# Minibinder design against a BrnT-like toxin from Loccivirinae

Target, the BrnT-like toxin: MREKLYHREIGFPAGFRPPRDLVMVSYSDHALNAAKDDRYGDMHLPPRMRLSDFDVIEIGVIGNRVSKILFRGELDDERDLCIVLIPNGRGPWKCKTVWINIRTDAHNTLNVAKYERV

Starting minibinder, 64 residues: QNWSFEDIKEYVEYLLREAKNKEDIEEVIEELKELRKNVKKGSEASKFLTKEIEELEKRLKELQ

Predicted complex (target, then binder):
């Protein structure tokens, strides 16, 4: 079943509801290495995320299930954290990968033309 | 995992503040068990989570 990607203006798909606004985040070794090696410098990865503080940029869906969500939010004065989470109900949400966008680079990492409205 | 013990304590306090009924307590117990899977066995955080789970399970039994 193919993963379908949805545009940032959508928010969460109908029928999907995170159980809480504040979630703990578990980082894979890949995500930790990505954060350490990012060309825009080191980042301190948040152990907890308040989802409402982030913009939803992209949502991956397989069948009827949300498979991943790309969030973008403020890391510091000049940098945004881009973080891909796999939703995990009551447990910690799993971080698939991270990178930094410079605040003014709003569109470089996304191809919004690829996505459909849900 | 990059969670400090303080991060875990603050999150548990958040969960406990948000729990209003029996079903919420059941959900908190399940979430604490999942958090425990992500911390080092025998650690201070693991022991804290175990204590909290046991106390909530006792409270849940008393509500029946």
């Amino acid at each position: 079943m193919r993963e379908k990607l949805y545009h940032r203006e959508i928010g969460f798909p109908a029928g999907f509801r995170p159980p809480r606004d504040l979630v703990m985040v578990s980082y894979s070794d890949h995500a930790l290495n990505a954060a350490k090696d990012d060309r825009y410098g080191d980042m301190h990865l948040p152990p907890r995320m308040r989802l409402s503080d982030f913009d939803v940029i992209e949502i991956g869906v397989i069948g009827n299930r949300v498979s991943k969500i790309l969030f973008r939010g403020e890391l510091d004065d000049e940098r945004d954290l881009c973080i891909v989470l796999i939703p995990n109900g009551r447990g910690p949400w799993k971080c698939k990968t991270v990178w930094i966008n410079i605040r003014t680079d709003a569109h470089n990492t996304l191809n919004v033309a690829k996505y459909e409205r849900v | 995992q990059n969670w400090s013990f303080e991060d875990i304590k603050e999150y548990v306090e958040y969960l406990l503040r948000e729990a209003k009924n029996k079903e919420d307590i059941e959900e908190v117990i399940e979430e604490l068990k999942e958090l425990r899977k992500n911390v080092k066995k025998g650690s201070e955080a693991s022991k804290f989570l175990t204590k909290e789970i046991e106390e909530l399970e006792k409270r849940l039994k008393e509500l029946q």

The site centered on target strand residues L22 to Y27, with P47 and R48 nearby, along with R20 and a loop carrying R90, G91 and P92. In the starting binder, W3 in the N-terminal loop and Y11 on helix 1 lay against the strand and hydrogen-bonded to its backbone. Binder glutamates E10, E27 and E31 formed salt bridges with target R48, R90 and R20, respectively.

All structures and effects described here were computed from models of the binding interface, not measured. Each round made substitutions in the parent sequence, meaning the best design up to that point.

## Helix 2 opposite target R20 and R90

In round 1, E31L was predicted to be deleterious. The binder's glutamate had paired with target R20 and rested against R90, whereas the leucine variant could not be placed reliably on the target. A nonpolar side chain probably suited these charged neighbors poorly, and the starting design was kept.

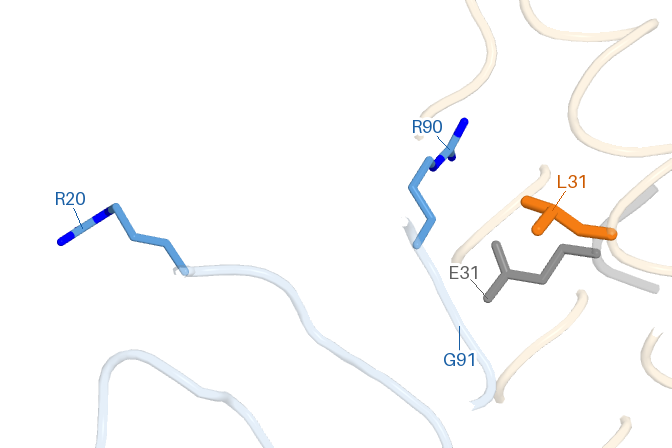
E31L with target R20, R90 and G91, showing the old side chain in gray, the new one in orange and target residues in blue. In every panel, a dashed line is a polar contact in that particular model; the discussion ignores those that don't recur across predictions.

In round 2, E31S was predicted to be strongly beneficial. Serine replaced the salt bridge with hydrogen bonds to target R20 and the backbone of R90, and binder D7 gained a salt bridge to target R48. A short polar side chain may have let the helix settle more comfortably while still offering hydrogen bonds, which leucine could not. This variant became the parent sequence.

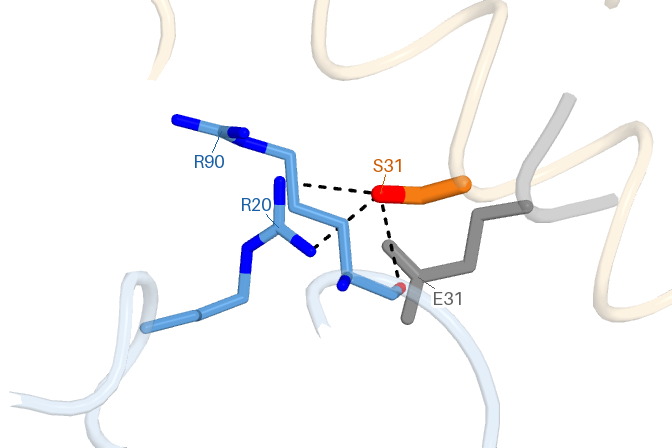
E31S with target R20 and R90.

## The N-terminal loop and the faces of helices 1 and 2

Round 3 introduced W3Y, and predicted binding was greatly reduced. The binder's tryptophan had spanned target M24, V25, S26, P47 and P92. Tyrosine preserved the hydrogen bond to the V25 backbone but no longer reached S26 or P92, suggesting that its smaller ring covered too little of this surface.

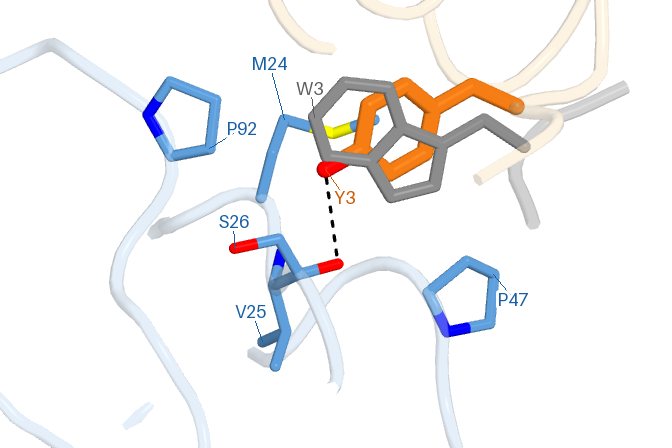
W3Y with target M24, V25, S26, P47 and P92.

K9E, in round 4, was predicted to be neutral. Neither lysine nor glutamate at this helix 1 position made a lasting contact with the target, which likely explains why reversing the charge mattered so little. The parent sequence kept K9.

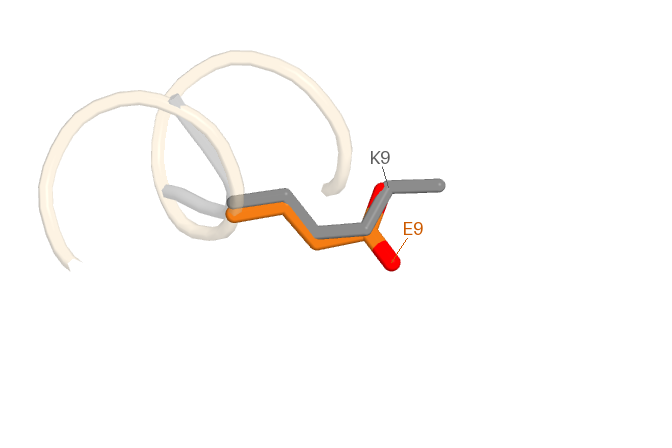
K9E, with no target residue close enough to be drawn.

Round 5 combined L15F+E30D+E34I, which sharply reduced predicted binding. Binder L15 had lain against target R20, E30 had grazed R90, and E34 had rested on G91. The variant had no dependable binding geometry. Added bulk near R20 or a branched hydrophobe beside the target loop could have been responsible, but the effects could not be separated.

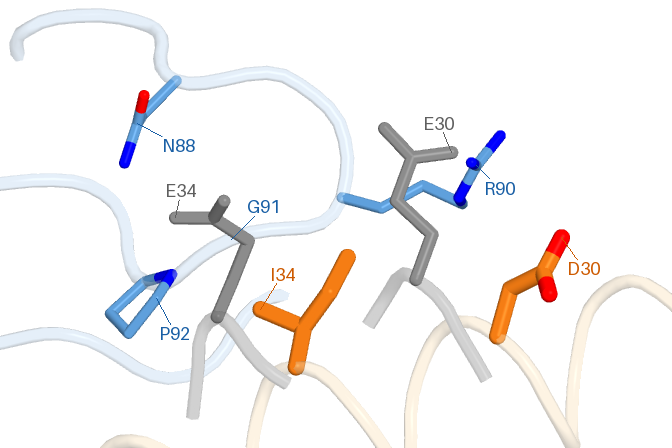
E34I and E30D with target N88, R90, G91 and P92.

In round 6, I8F+Y11V+E30Y was predicted to be strongly deleterious. Binder Y11 had contacted target L22, V23, M24 and R48 and hydrogen-bonded to the L22 backbone. Valine lost that bond and the V23 contact. Binder position 8 still only brushed target M24, and Y30 found no stable partner. Elsewhere, binder L15 and S31 lost their contacts with target R20, as did E34 with G91. Removing the tyrosine was a plausible cause, though it was not isolated here.

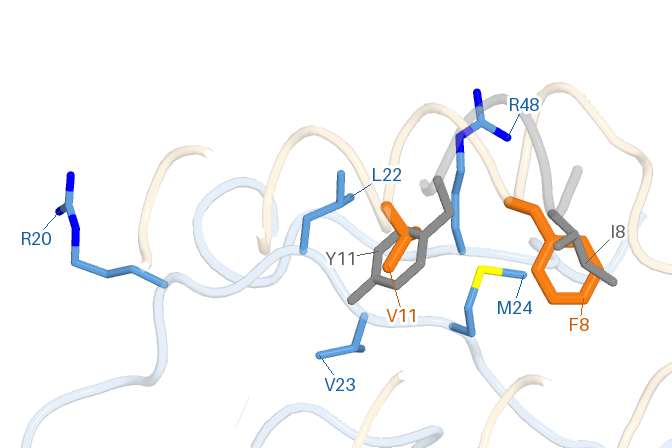
Y11V and I8F with target R20, L22, V23, M24 and R48.

Round 7, N2M+E10T+E27R, greatly reduced predicted binding. The salt bridges from binder E10 to target R48 and from E27 to R90 gave way to glancing contacts, and binder position 2 lost its faint touch on target Y27 and L32. The binder shifted, breaking the hydrogen bonds from its Y11 to target L22 and from its S31 to R20. Taking acids away from target arginines, and putting a positive charge beside one, probably weakened the electrostatic match.

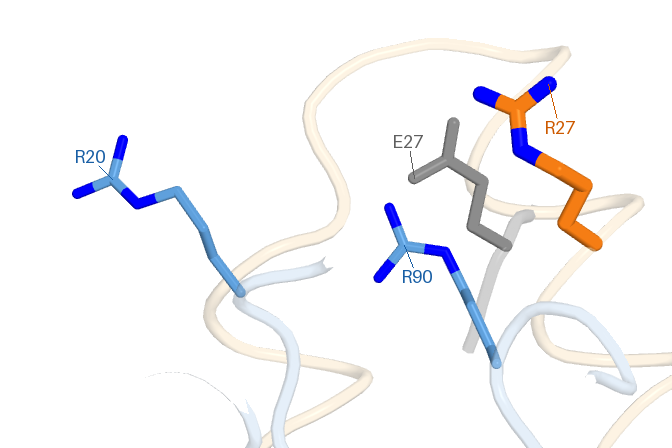
E27R with target R20 and R90.

W3M+D7I+L35Y, in round 8, was predicted to be highly deleterious. It replaced the binder's broad W3 ring, the aspartate paired with target R48, and the leucine against target M24. No reliable complex emerged, so the loss could not be traced to any one substitution.

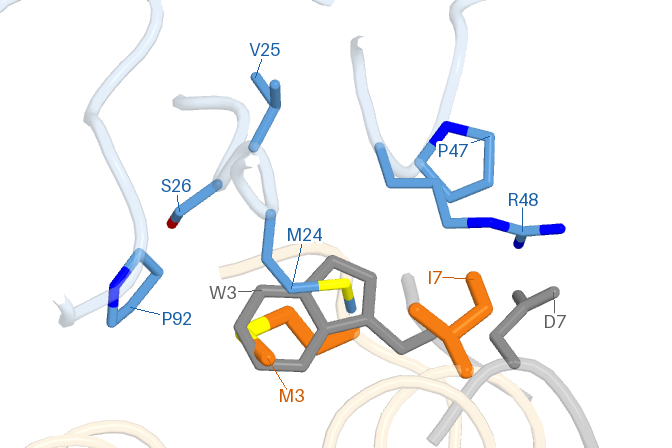
W3M and D7I with target M24, V25, S26, P47, R48 and P92.

With D7L+E27P+E30Q in round 9, predicted binding was reduced. Binder L7 lay against target M24, P47 and R48 but lacked aspartate's polar bonds to R48. Binder P27 only skimmed target R90, and Q30 had no steady partner. New hydrogen bonds from binder Y11 and Y14 to the target backbone came alongside lost contacts with target R20 and G91. The missing salt bridges, or strain from proline in helix 2, may have outweighed the gains.

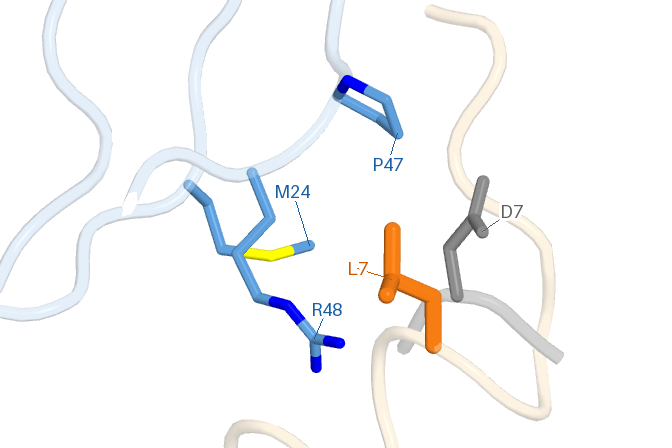
D7L with target M24, P47 and R48.

Round 10 tested N2R+L15E+E27V, predicted to be strongly deleterious. Binder N2 had been peripheral, while L15 had contacted target R20 and E27 had paired with R90. The variant's placement was too uncertain for new contacts to explain the result. The parent sequence still carried E31S alone.

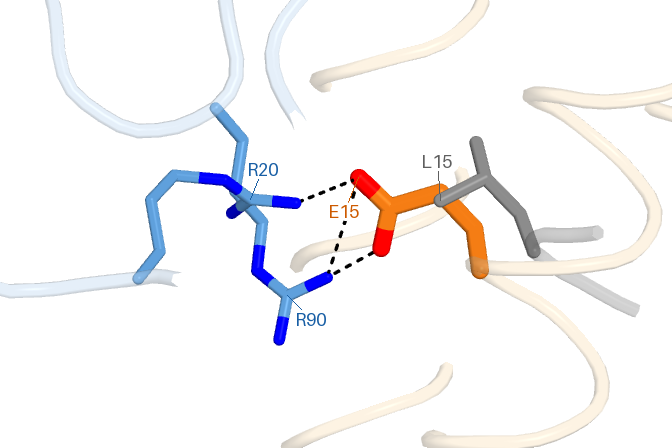
L15E with target R20 and R90.

## Around target L22, R48 and G91

Round 11 tested N2R+Y14L+E34Q, and predicted binding was improved. Binder L14 kept tyrosine's contact with target L22 and added R48, while Q34 extended from target G91 to R90. Binder R2 made no lasting contact. Elsewhere, binder L15 met target L22, E30 settled against R90, and E18 formed a salt bridge with R50, although D7 lost its bridge to R48. Better seating of both helices may explain the gain, which could not be assigned to one substitution. All three joined E31S in the parent sequence.

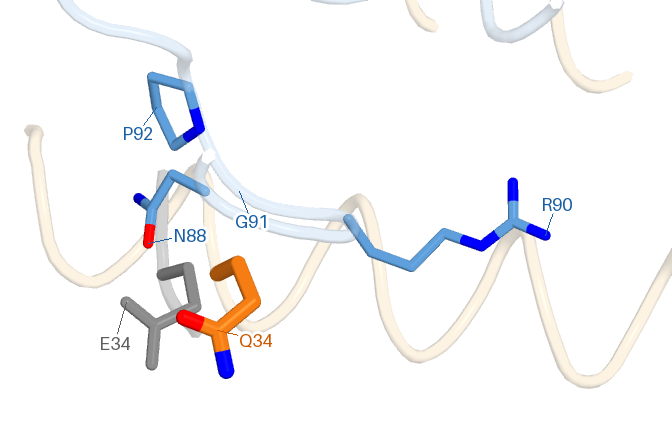
E34Q with target N88, R90, G91 and P92.

In round 12, D7N was predicted to be strongly deleterious. The binder's aspartate had rested on target P47, whereas asparagine lay against R48. Helix 1 gained contacts with target R20 and R90 but lost those from L14 to target R48, L15 to L22 and E18 to R50. Even without a salt bridge, the negative charge may have helped orient the helix on this basic surface.

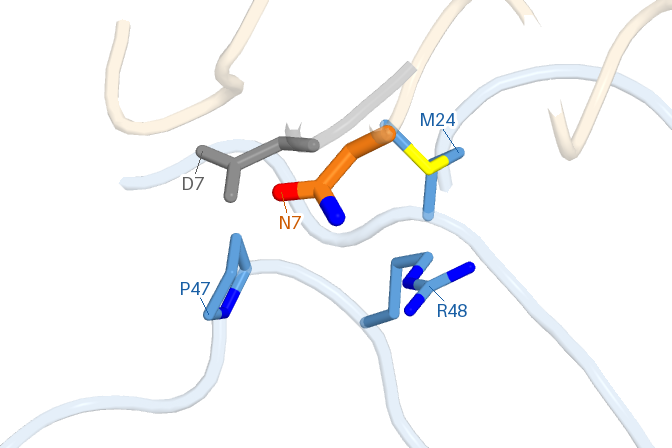
D7N with target M24, P47 and R48.

## The target's M24 strand and P92

W3Y+S4A+E18R, in round 13, greatly reduced predicted binding. Binder S4 had no stable target contact, but W3 had covered the strand and E18 had paired with target R50. The variant could not be positioned with confidence. A smaller ring and repulsion between arginines were both possible contributors.

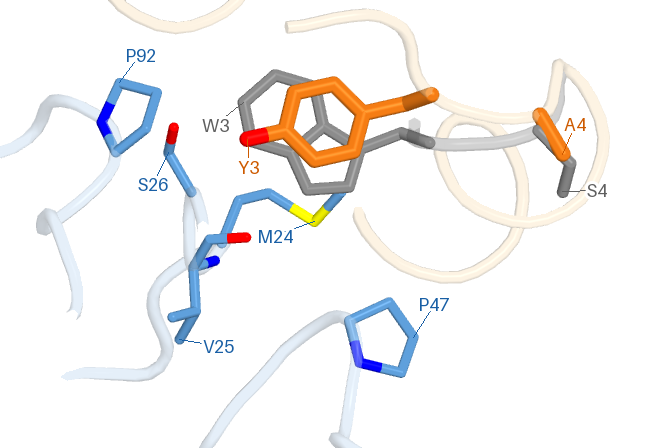
W3Y and S4A, laid onto the parent sequence's pose, with target M24, V25, S26, P47 and P92.

Round 14 made W3Y alone in the updated parent sequence, where it was predicted to be deleterious. Tyrosine hydrogen-bonded to the backbone of target V25 and S26, and binder Q1 gained a bond to the backbone of target Y27. However, the ring lost its packing against target S26, P47 and P92. The extra hydrogen bonds apparently did not make up for tryptophan's wider surface.

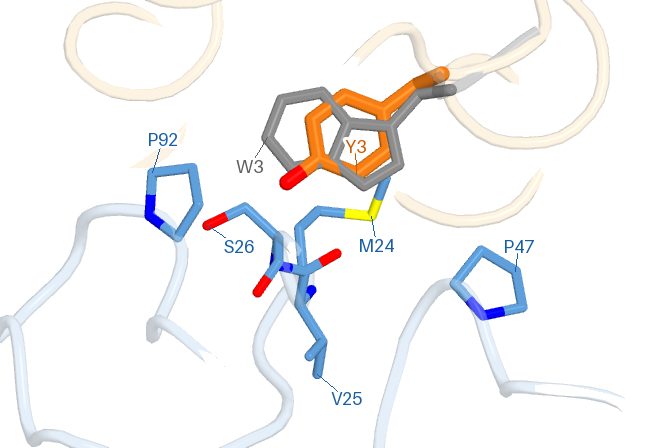
W3Y with target M24, V25, S26, P47 and P92.

After N38H+A45Q+K47I in round 15, predicted binding was essentially unchanged. Histidine on helix 2 touched target P92 as asparagine had, and binder positions 45 and 47 on helix 3 had no persistent target contact before or after. These substitutions were not carried forward.

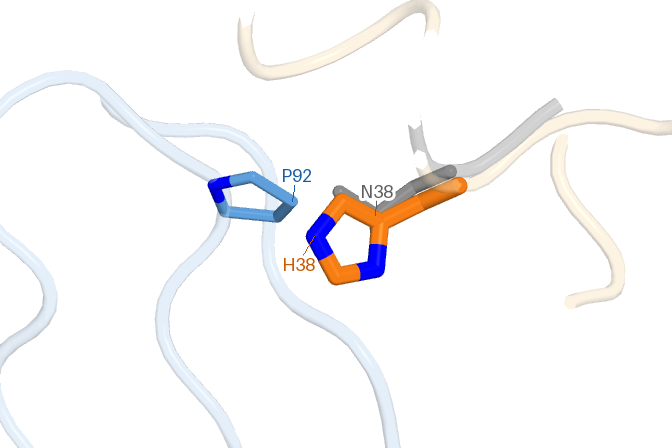
N38H with target P92.

Round 16, Q1N+W3Y+E18K, was predicted to be highly deleterious. Binder Q1 had lain against target S26, near W3, and E18 had paired with target R50. No trustworthy pose was obtained. As in round 13, the charge reversal came together with W3Y, so its own cost remained unknown.

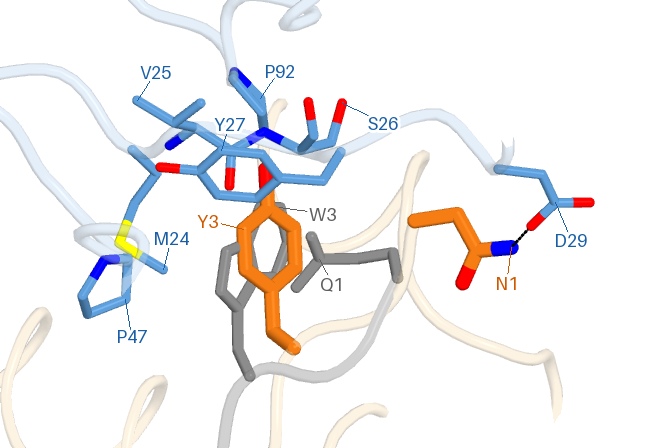
W3Y and Q1N with target M24 to Y27, D29, P47 and P92.

In round 17, Y11W sharply reduced predicted binding. Tryptophan still covered target L22, V23 and M24, but lost the L22 backbone hydrogen bond and the R48 contact. Binder D7 regained its salt bridge to target R48 and W3 bonded to the P47 backbone, while packing was lost from D7 to P47, L14 to R48 and L15 to L22. Together with round 6, this suggested that the position depended on tyrosine's shape and hydrogen bonding more than on bulk.

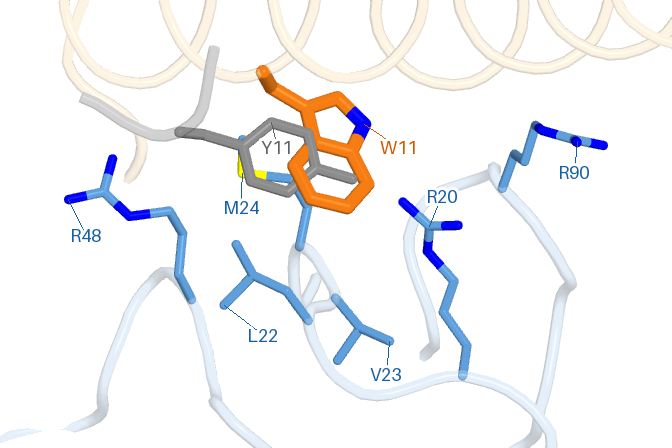
Y11W with target R20, L22, V23, M24, R48 and R90.

L35R, in round 18, was predicted to be strongly deleterious. The helix 2 leucine had sat against target M24, and the arginine variant yielded no convincing bound arrangement. A long, charged side chain was probably hard to accommodate at this hydrophobic contact.

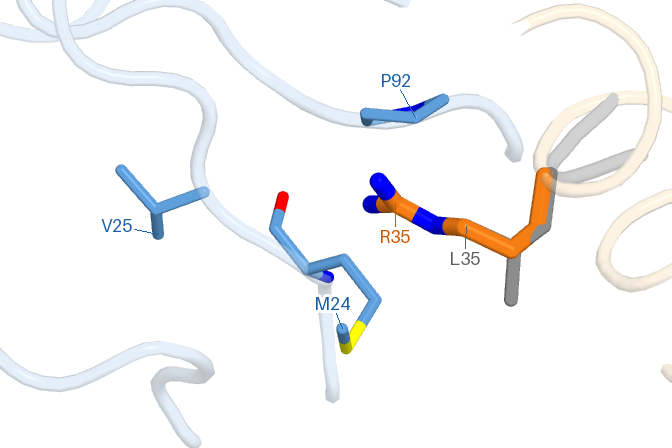
L35R, laid onto the parent sequence's pose, with target M24, V25 and P92.

## The interface as a whole

The best design came from round 11 and carried N2R+Y14L+E31S+E34Q. Its interface was modelled with confidence, and predicted binding was greatly improved over the start.

Final sequence: QRWSFEDIKEYVELLLREAKNKEDIEEVIESLKQLRKNVKKGSEASKFLTKEIEELEKRLKELQ

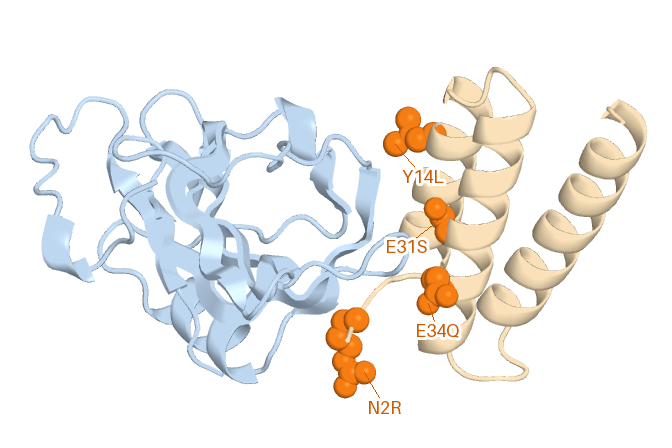
The whole final complex, with the target in pale blue, the binder in pale orange and side chains that differ from the start as orange spheres.

The predictions favored a binder with aromatic anchors on the target strand: tryptophan at position 3, spanning target M24 to S26, P47 and P92, and tyrosine at 11, hydrogen-bonded to the target L22 backbone. Leucines supported them, with binder L35 against target M24 and L14 and L15 against target L22.

Around this core, the favored design met the target's arginines with acids, pairing binder E10 with R48, E18 with R50 and E27 with R90, although none was tested alone. Aspartate was preferred to asparagine at binder position 7. At 31, small, polar serine was preferred to glutamate or leucine, even though its hydrogen bonds were not among the final contacts. Binder Q34 lay against target R90 and G91, but like L14 it was favored only as part of a combination.

The predictions argued against tyrosine at binder position 3, tryptophan at 11, leucine at 31 and arginine at 35, and less directly against removing or reversing the negative charges facing the target's arginines. Changes away from the interface, at binder positions 9, 45 and 47, appeared to offer little predicted benefit.